Fitting a nanobody to ferrous iron transport protein A

On ferrous iron transport protein A from Gammaproteobacteria, this nanobody covers a patch of largely hydrophobic strand residues and an adjoining loop, bordered by helices that carry both positive and negative charge. All structures here are predictions, and the effect of each replacement is judged by computation rather than measured.

Target sequence: MPAAVSLNQLPKGAWAVVRRLAGGSELASRLAGLGLVVGARLVVLQNAGHGPMLVNVRDTRIALGRGEATKVLVEEAAP

Starting nanobody: EVQLVESGGGVVQPGGSLRLSCVASRISSFKTVNAWYRQTPGNQRDWLATINPNGNTYYADSVKGRFTVSRDNAKNTVYLQMNSLRPEDTALYYCRDYQYGYWGQGTLVTVSS

In silico complex, binder last:
């Protein structure tokens, strides 16, 4: 069983599937409104130093603060 | 083709304020990410502020509390309100639309006494 990792650890170009949202219900609800729910498939578009991380989820590009990204647990996936 | 046009730059004294605007020539998705960057000669563009489709905002530490990004989806316009400006804020300011990956041509802000 592949181990889930925090989304903030994945580099640009990585594909992943969301397995768990470790934040509170407010964060989970906000991210769900952007399409970032358990089972969602994403690709990392930008993860460079400081500043928010950028991902693509179902044709929507979203930014995640660095703290938010640590609370999104994912499994890496093939393209 | 989407074009981004920044405006609102100019010369201002330290402590002053400016509001930058970024208008897209075609309707962008309300659900895109928009951001502001700035660049000084010889340096890479520095990230300043980002606004998510749901309205959440993020700021670089160097501008937090002084700059505010906002969006008016009806006008297809993103704003950067800049307060308490300092000489080190002098730069060419760019907006970016992440749906299409475009940059504008930039608007110059000069802060000098």
């Amino acid at each position: 069983m592949p181990a889930a990792v925090s989304l903030n650890q994945l580099p640009k170009g990585a594909w992943a599937v969301v397995r768990r949202l470790a934040g509170g219900s407010e964060l989970a609800s906000r991210l769900a409104g952007l399409g970032l729910v358990v089972g969602a498939r994403l690709v990392v578009l930008q993860n460079a130093g400081h500043g928010p991380m950028l991902v693509n989820v179902r044709d929507t590009r979203i930014a995640l603060g660095r703290g938010e990204a640590t609370k999104v647990l994912v499994e890496e996936a093939a393209p | 083709e989407v074009q981004l046009v920044e405006s609102g730059g100019g010369v201002v004294q330290p402590g002053g304020s400016l509001r930058l605007s970024c208008v897209a020539s075609r309707i962008s998705s309300f659900k895109t990410v928009n951001a502001w960057y700035r660049q000084t000669p010889g340096n890479q563009r520095d990230w300043l502020a980002t606004i998510n489709p749901n309205g959440n905002t993020y700021y670089a530490d160097s501008v937090k509390g002084r700059f505010t990004v906002s969006r008016d989806n009806a006008k297809n316009t993103v704003y950067l309100q800049m307060n308490s400006l300092r000489p080190e804020d002098t730069a060419l300011y760019y907006c970016r639309d992440y749906q299409y990956g475009y940059w504008g041509q930039g608007t110059l802000v000069t802060v000098s006494s």

Residues are numbered sequentially along each chain, not by an antibody scheme. Each round makes one replacement in the current lead, the best design so far.

1. The binder's Asn54, in CDR2, rests against Leu34 on a target helix, so what happens when N54D gives it a negative charge? The variant outperforms the starting design in silico and becomes the current lead. Asp54 keeps the contact with Leu34 and forms a salt bridge with the target's Arg30, which the binder's Asn56 now touches too. The likely benefit is a complementary charge added with almost no change in shape.

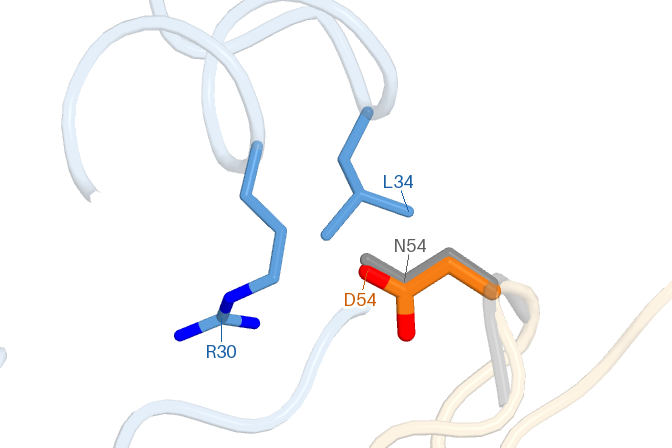
N54D beside the target's Arg30 and Leu34, with the old side chain in gray, the new one in orange and target residues in blue. Only one of the repeated predictions is pictured each time, with dashes for its possible hydrogen bonds; the text counts only contacts that most of the models share.

2. How does the design respond when D54A trims the binder's Asp54, which meets the target's Arg30 and Leu34, to a methyl group? It underperforms the current lead in silico by a wide margin. No reliable pose emerges, so there are no new contacts to read. Alanine cannot pair with arginine and offers leucine less surface, and either loss may contribute.

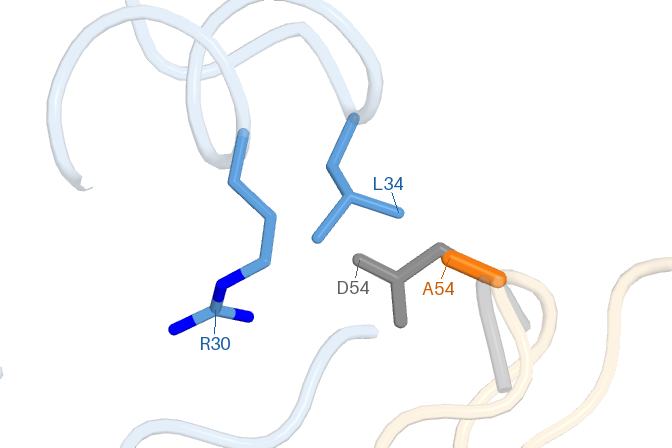
D54A laid onto the earlier design's pose, with the target's Arg30 and Leu34.

3. What if D54W instead puts a large aromatic side chain where the binder's Asp54 touches the target's Arg30 and Leu34? In silico this variant greatly underperforms, and Asp54 stays. The nanobody cannot be placed on the target with confidence. Taken together, the variants suggest that this site prefers a compact polar residue, and that tryptophan may be too bulky for it.

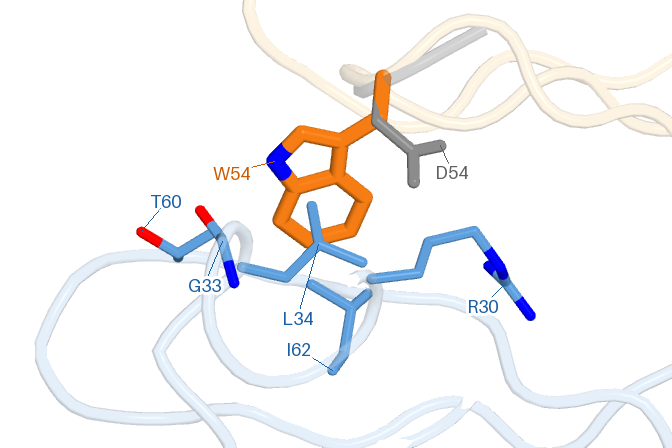
D54W laid onto the earlier design's pose, among the target's Arg30, Gly33, Leu34, Thr60 and Ile62.

4. Arg96, in the binder's CDR3, only grazes Gln46 on a target strand, so what comes of making it hydrophobic with R96L? The replacement underperforms heavily in silico. Leu96 has no consistent contact with the target, while the binder's Tyr98 gains a hydrogen bond to Gln46. These contacts do not explain so large a drop. One possibility is that arginine helps hold CDR3 in shape from within the nanobody.

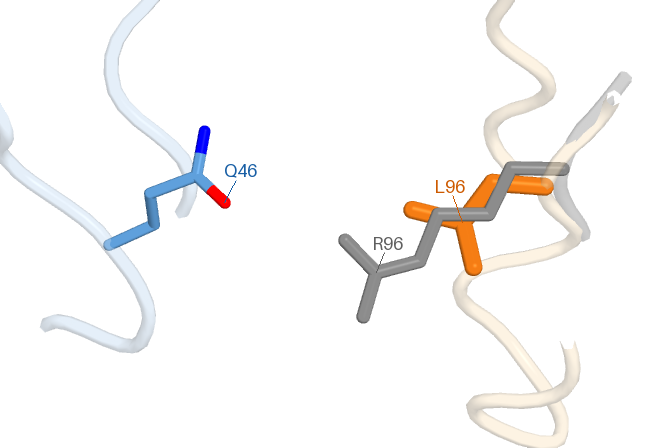
R96L with the target's Gln46.

5. Also in CDR3, the binder's Tyr98 lies against the target's Leu54 and makes a backbone hydrogen bond to its Arg61; how does an aliphatic side chain fare here in Y98I? It falls far short, underperforming the current lead in silico, and leaves no trustworthy pose. Isoleucine branches right beside the backbone, which may disturb the local conformation that the hydrogen bond needs.

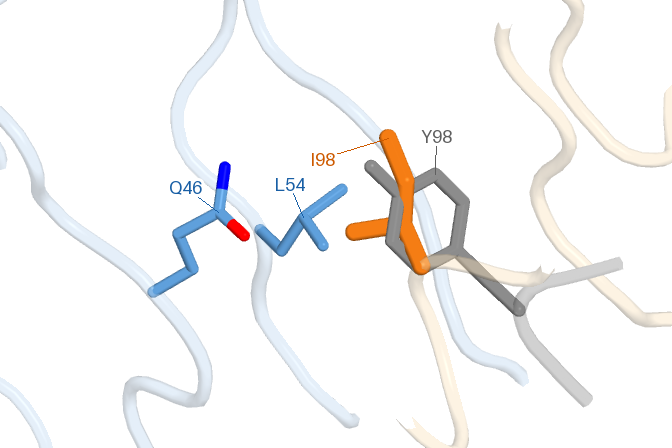
Y98I with the target's Gln46 and Leu54.

6. The binder's Tyr58, in CDR2, spreads across the target's Pro52, Ala63, Leu64, Gly65 and Glu68, with hydrogen bonds to Glu68 and the Ala63 backbone. What does Y58D do? The variant underperforms sharply in silico. Asp58 merely brushes Gly65. Hydrogen bonds appear elsewhere, between the backbones of binder Lys31 and target Arg61, from binder Asn56 to target Arg30, and from binder Arg96 to target Gln46. They apparently cannot make up for the tyrosine's lost hydrogen bonds and packing.

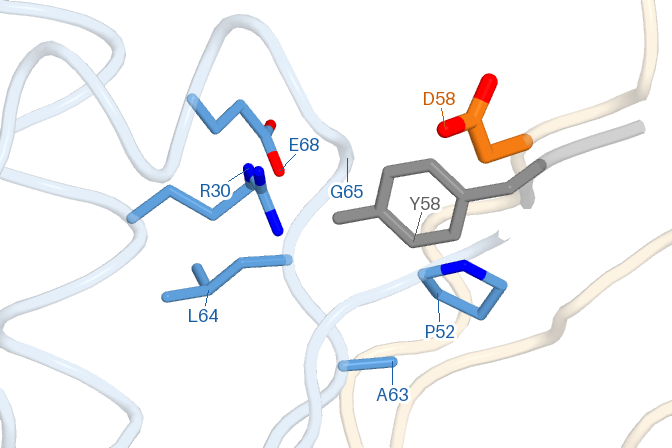
Y58D with the target's Arg30, Pro52, Ala63, Leu64, Gly65 and Glu68.

7. Asn56 in the binder's CDR2 leans on the target's Arg30, so how does a negative charge from N56D play out? By a large margin, it underperforms the current lead in silico. Asp56 does form a salt bridge with Arg30, but it also sits close to the target's negatively charged Glu68. Repulsion probably outweighs the attraction, a reminder to check every neighbor of a new charge.

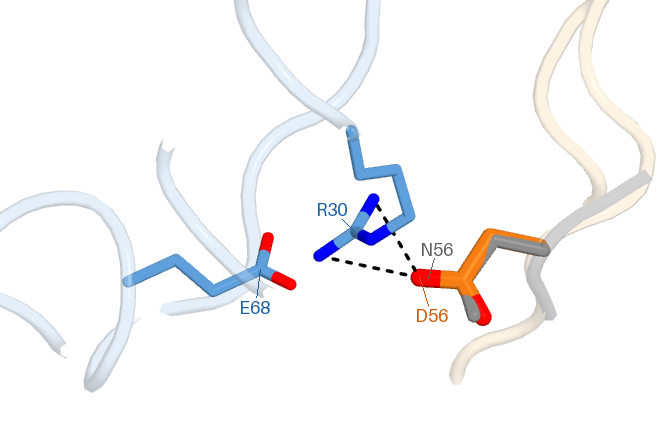
N56D with the target's Arg30 and Glu68.

8. In CDR1, the binder's Val33 nestles against the target's strand residues Leu54 and Ile62; what follows when V33Y enlarges it to an aromatic ring? The design severely underperforms in silico, and its position on the target becomes uncertain. A plausible reading is that valine occupies a tight hydrophobic space, where tyrosine would push the two surfaces apart.

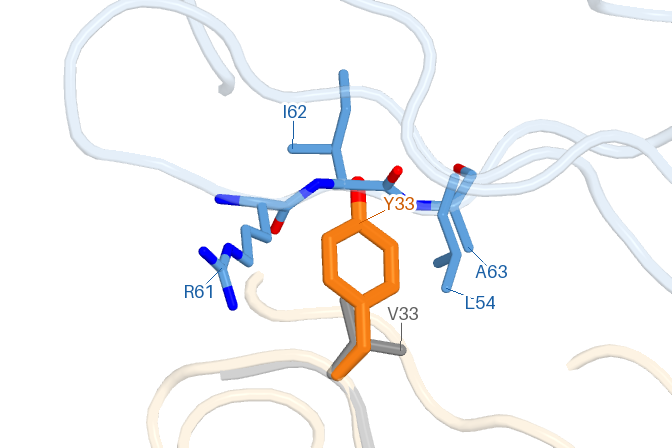
V33Y laid onto the earlier design's pose, with the target's Leu54, Arg61, Ile62 and Ala63.

9. What is the effect of Y98D, which puts a short acid where the binder's Tyr98 meets the target's Leu54 and Arg61? This variant underperforms in silico, though less drastically than Y98I. Asp98 still touches Leu54 and keeps the backbone hydrogen bond to Arg61. The loop seems able to accommodate aspartate, but a small charged group is probably a poorer partner for leucine than an aromatic ring is.

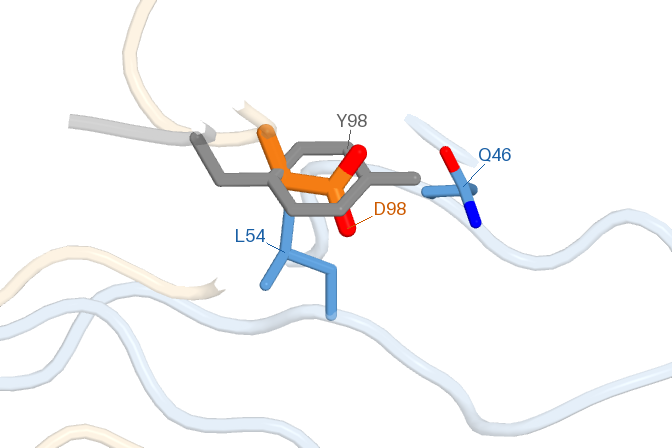
Y98D with the target's Gln46 and Leu54.

10. The binder's Thr50, in CDR2, touches Pro52 in a target loop, so what does the much larger side chain of T50W bring? The result underperforms the current lead in silico. Trp50 reaches the target's Pro52, Met53, Leu54 and Ala63, and binder residues Thr32 and Val33 gain hydrogen bonds to the backbone of target Arg61. However, Val33 loses target Ile62, and the binder's framework residue Trp47 loses target Gly51. The added bulk appears to make its contacts at the expense of the surrounding fit.

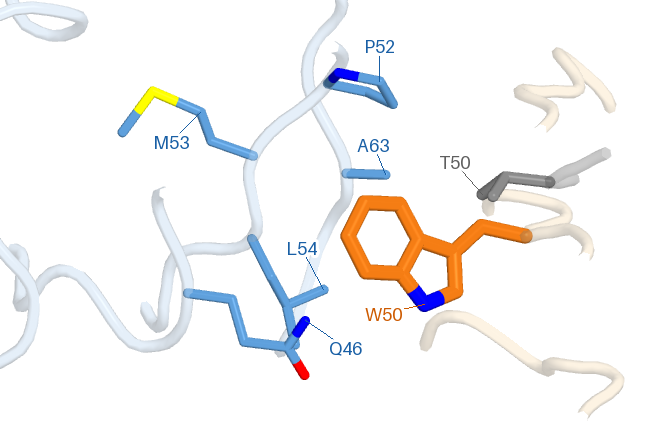
T50W with the target's Gln46, Pro52, Met53, Leu54 and Ala63.

11. How does the interface take V33I, which adds a single carbon to the binder's Val33 where it meets the target's Leu54 and Ile62? In silico the variant underperforms, and valine stays. Ile33 contacts the target's Arg61, Ile62 and Ala63 but no longer Leu54. Alongside the larger drop with tyrosine, this suggests that the site has little room to spare.

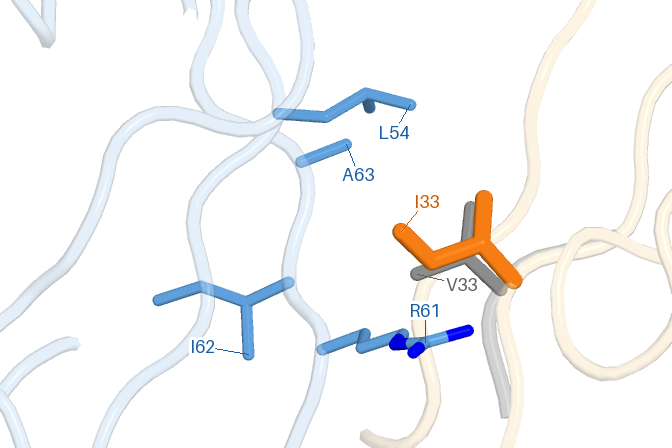
V33I with the target's Leu54, Arg61, Ile62 and Ala63.

12. Asn52 in the binder's CDR2 sits against the target's Ala63 and hydrogen bonds to its backbone; what happens with N52L, similar in size but nonpolar? The replacement underperforms by a long way in silico, and no dependable pose is found. Leucine's side chain cannot make hydrogen bonds, so it may cover a polar backbone group on the target while denying it a partner.

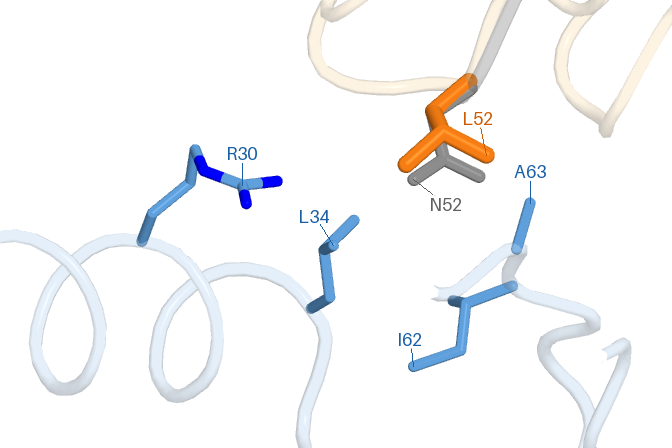
N52L laid onto the earlier design's pose, with the target's Arg30, Leu34, Ile62 and Ala63.

13. And what of N52W, which replaces the binder's Asn52, hydrogen bonded to the target's Ala63, with a ring system bearing its own donor? It too greatly underperforms the current lead in silico, again without a settled pose. Tryptophan's donor is part of a large, rigid group that probably cannot take up the position of the small amide.

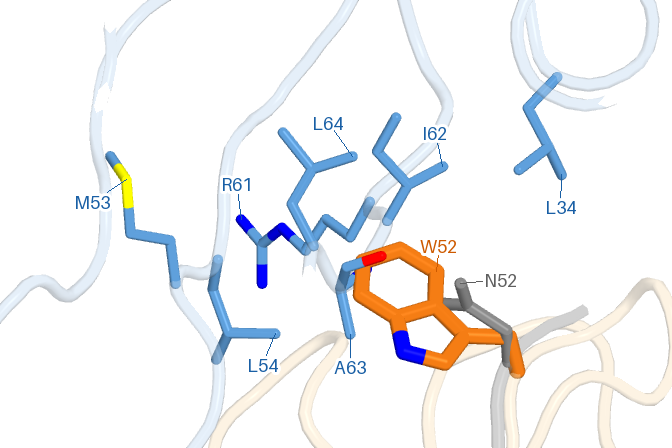
N52W laid onto the earlier design's pose, with the target's Leu34, Met53, Leu54, Arg61, Ile62, Ala63 and Leu64.

14. What happens when Y98F removes the hydroxyl from the binder's Tyr98, the neighbor of the target's Leu54 and Arg61? The two designs perform about equally in silico, and the current lead keeps tyrosine. Phe98 preserves the contact with Leu54 and the backbone hydrogen bond to Arg61. The ring therefore seems to be the useful part of this side chain.

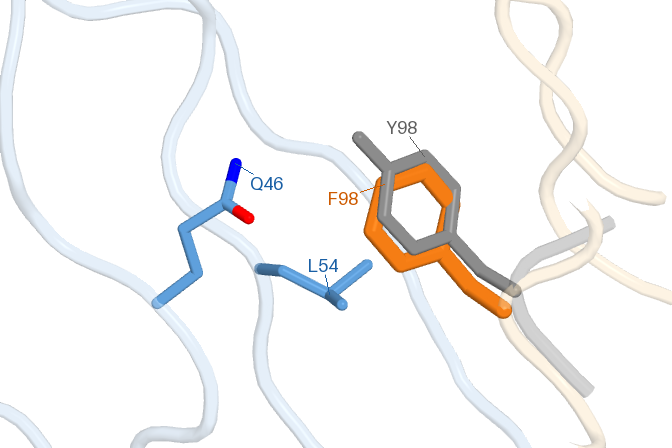
Y98F with the target's Gln46 and Leu54.

15. Where the binder's Asn56 rests on the target's Arg30, how does an uncharged aromatic ring from N56Y fare? This variant outperforms the current lead in silico and takes its place, carrying Asp54 along. Tyr56 lies against Arg30, and the binder's Trp47 gains a contact with the target's His50. A ring can offer arginine a broad face and perhaps a cation-pi interaction, without putting a negative charge near the target's Glu68 as aspartate does.

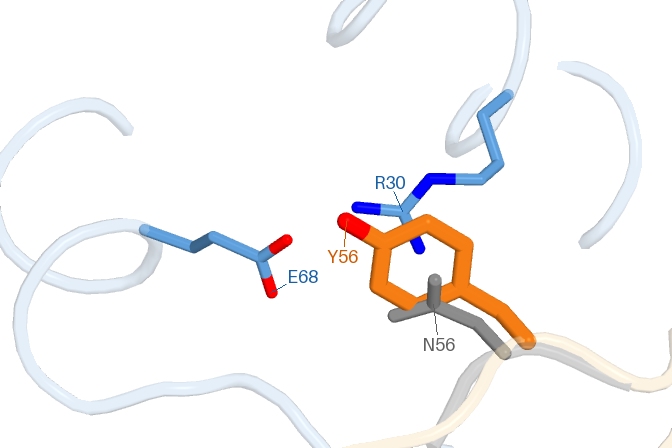
N56Y with the target's Arg30 and Glu68.

16. The binder's Tyr58 still covers the target's Pro52, Ala63, Leu64, Gly65 and Glu68, and hydrogen bonds to Glu68 and the Ala63 backbone. What does removing its hydroxyl with Y58F do? In silico the variant underperforms dramatically. Phe58 keeps most of the packing but loses Pro52 and the hydrogen bonds, while the binder's Trp47 parts from the target's His50. Unlike the hydroxyl of Tyr98, this one appears to anchor the interface.

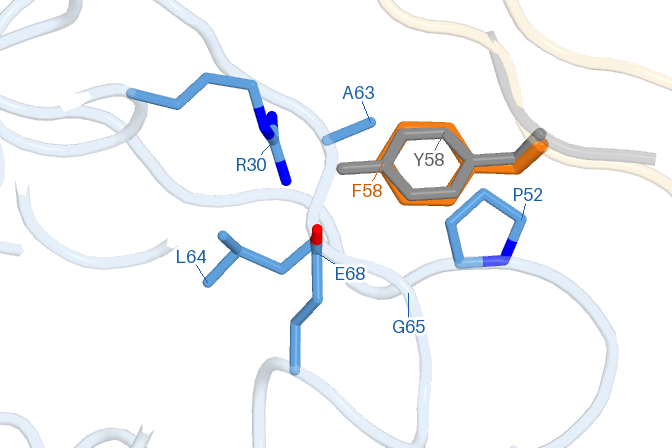
Y58F with the target's Arg30, Pro52, Ala63, Leu64, Gly65 and Glu68.

The best design overall comes from round 15 and carries N54D and N56Y. It far outperforms the starting nanobody in silico, and its interface is predicted with moderate confidence.

Final nanobody: EVQLVESGGGVVQPGGSLRLSCVASRISSFKTVNAWYRQTPGNQRDWLATINPDGYTYYADSVKGRFTVSRDNAKNTVYLQMNSLRPEDTALYYCRDYQYGYWGQGTLVTVSS

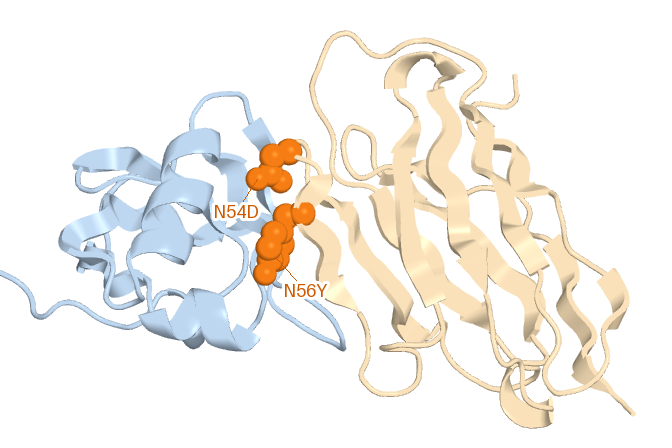
The whole final complex, with the target in pale blue, the binder in pale orange and the side chains changed by N54D and N56Y as orange spheres.

Against this target, the predictions favor a binder whose CDR2 makes precise polar contacts. They call for Asn52 at the backbone of target Ala63, and for Tyr58, hydroxyl included, at that same backbone and target Glu68. Facing the target's Arg30 and Leu34, they favor a small acid at binder position 54 and an uncharged aromatic at 56. The salt bridge first seen with Asp54 is not evident in the final model, where that residue touches Leu34 and Tyr56 covers Arg30, so its lasting role is uncertain.

Over the target's strands and loop, the predictions favor keeping the binder's side chains close to their starting size: Val33 against Leu54, Arg61 and Ile62, Thr50 against Pro52, and an aromatic ring at 98, tyrosine or phenylalanine, against Leu54. The binder's Trp47 covers the target loop from His50 to Pro52, though no round tests it. The predictions disfavor extra bulk at binder positions 33 and 50, nonpolar residues at 52 and 54, acids at 56, 58 and 98, isoleucine at 98, and leucine in place of Arg96, however little that arginine touches the target.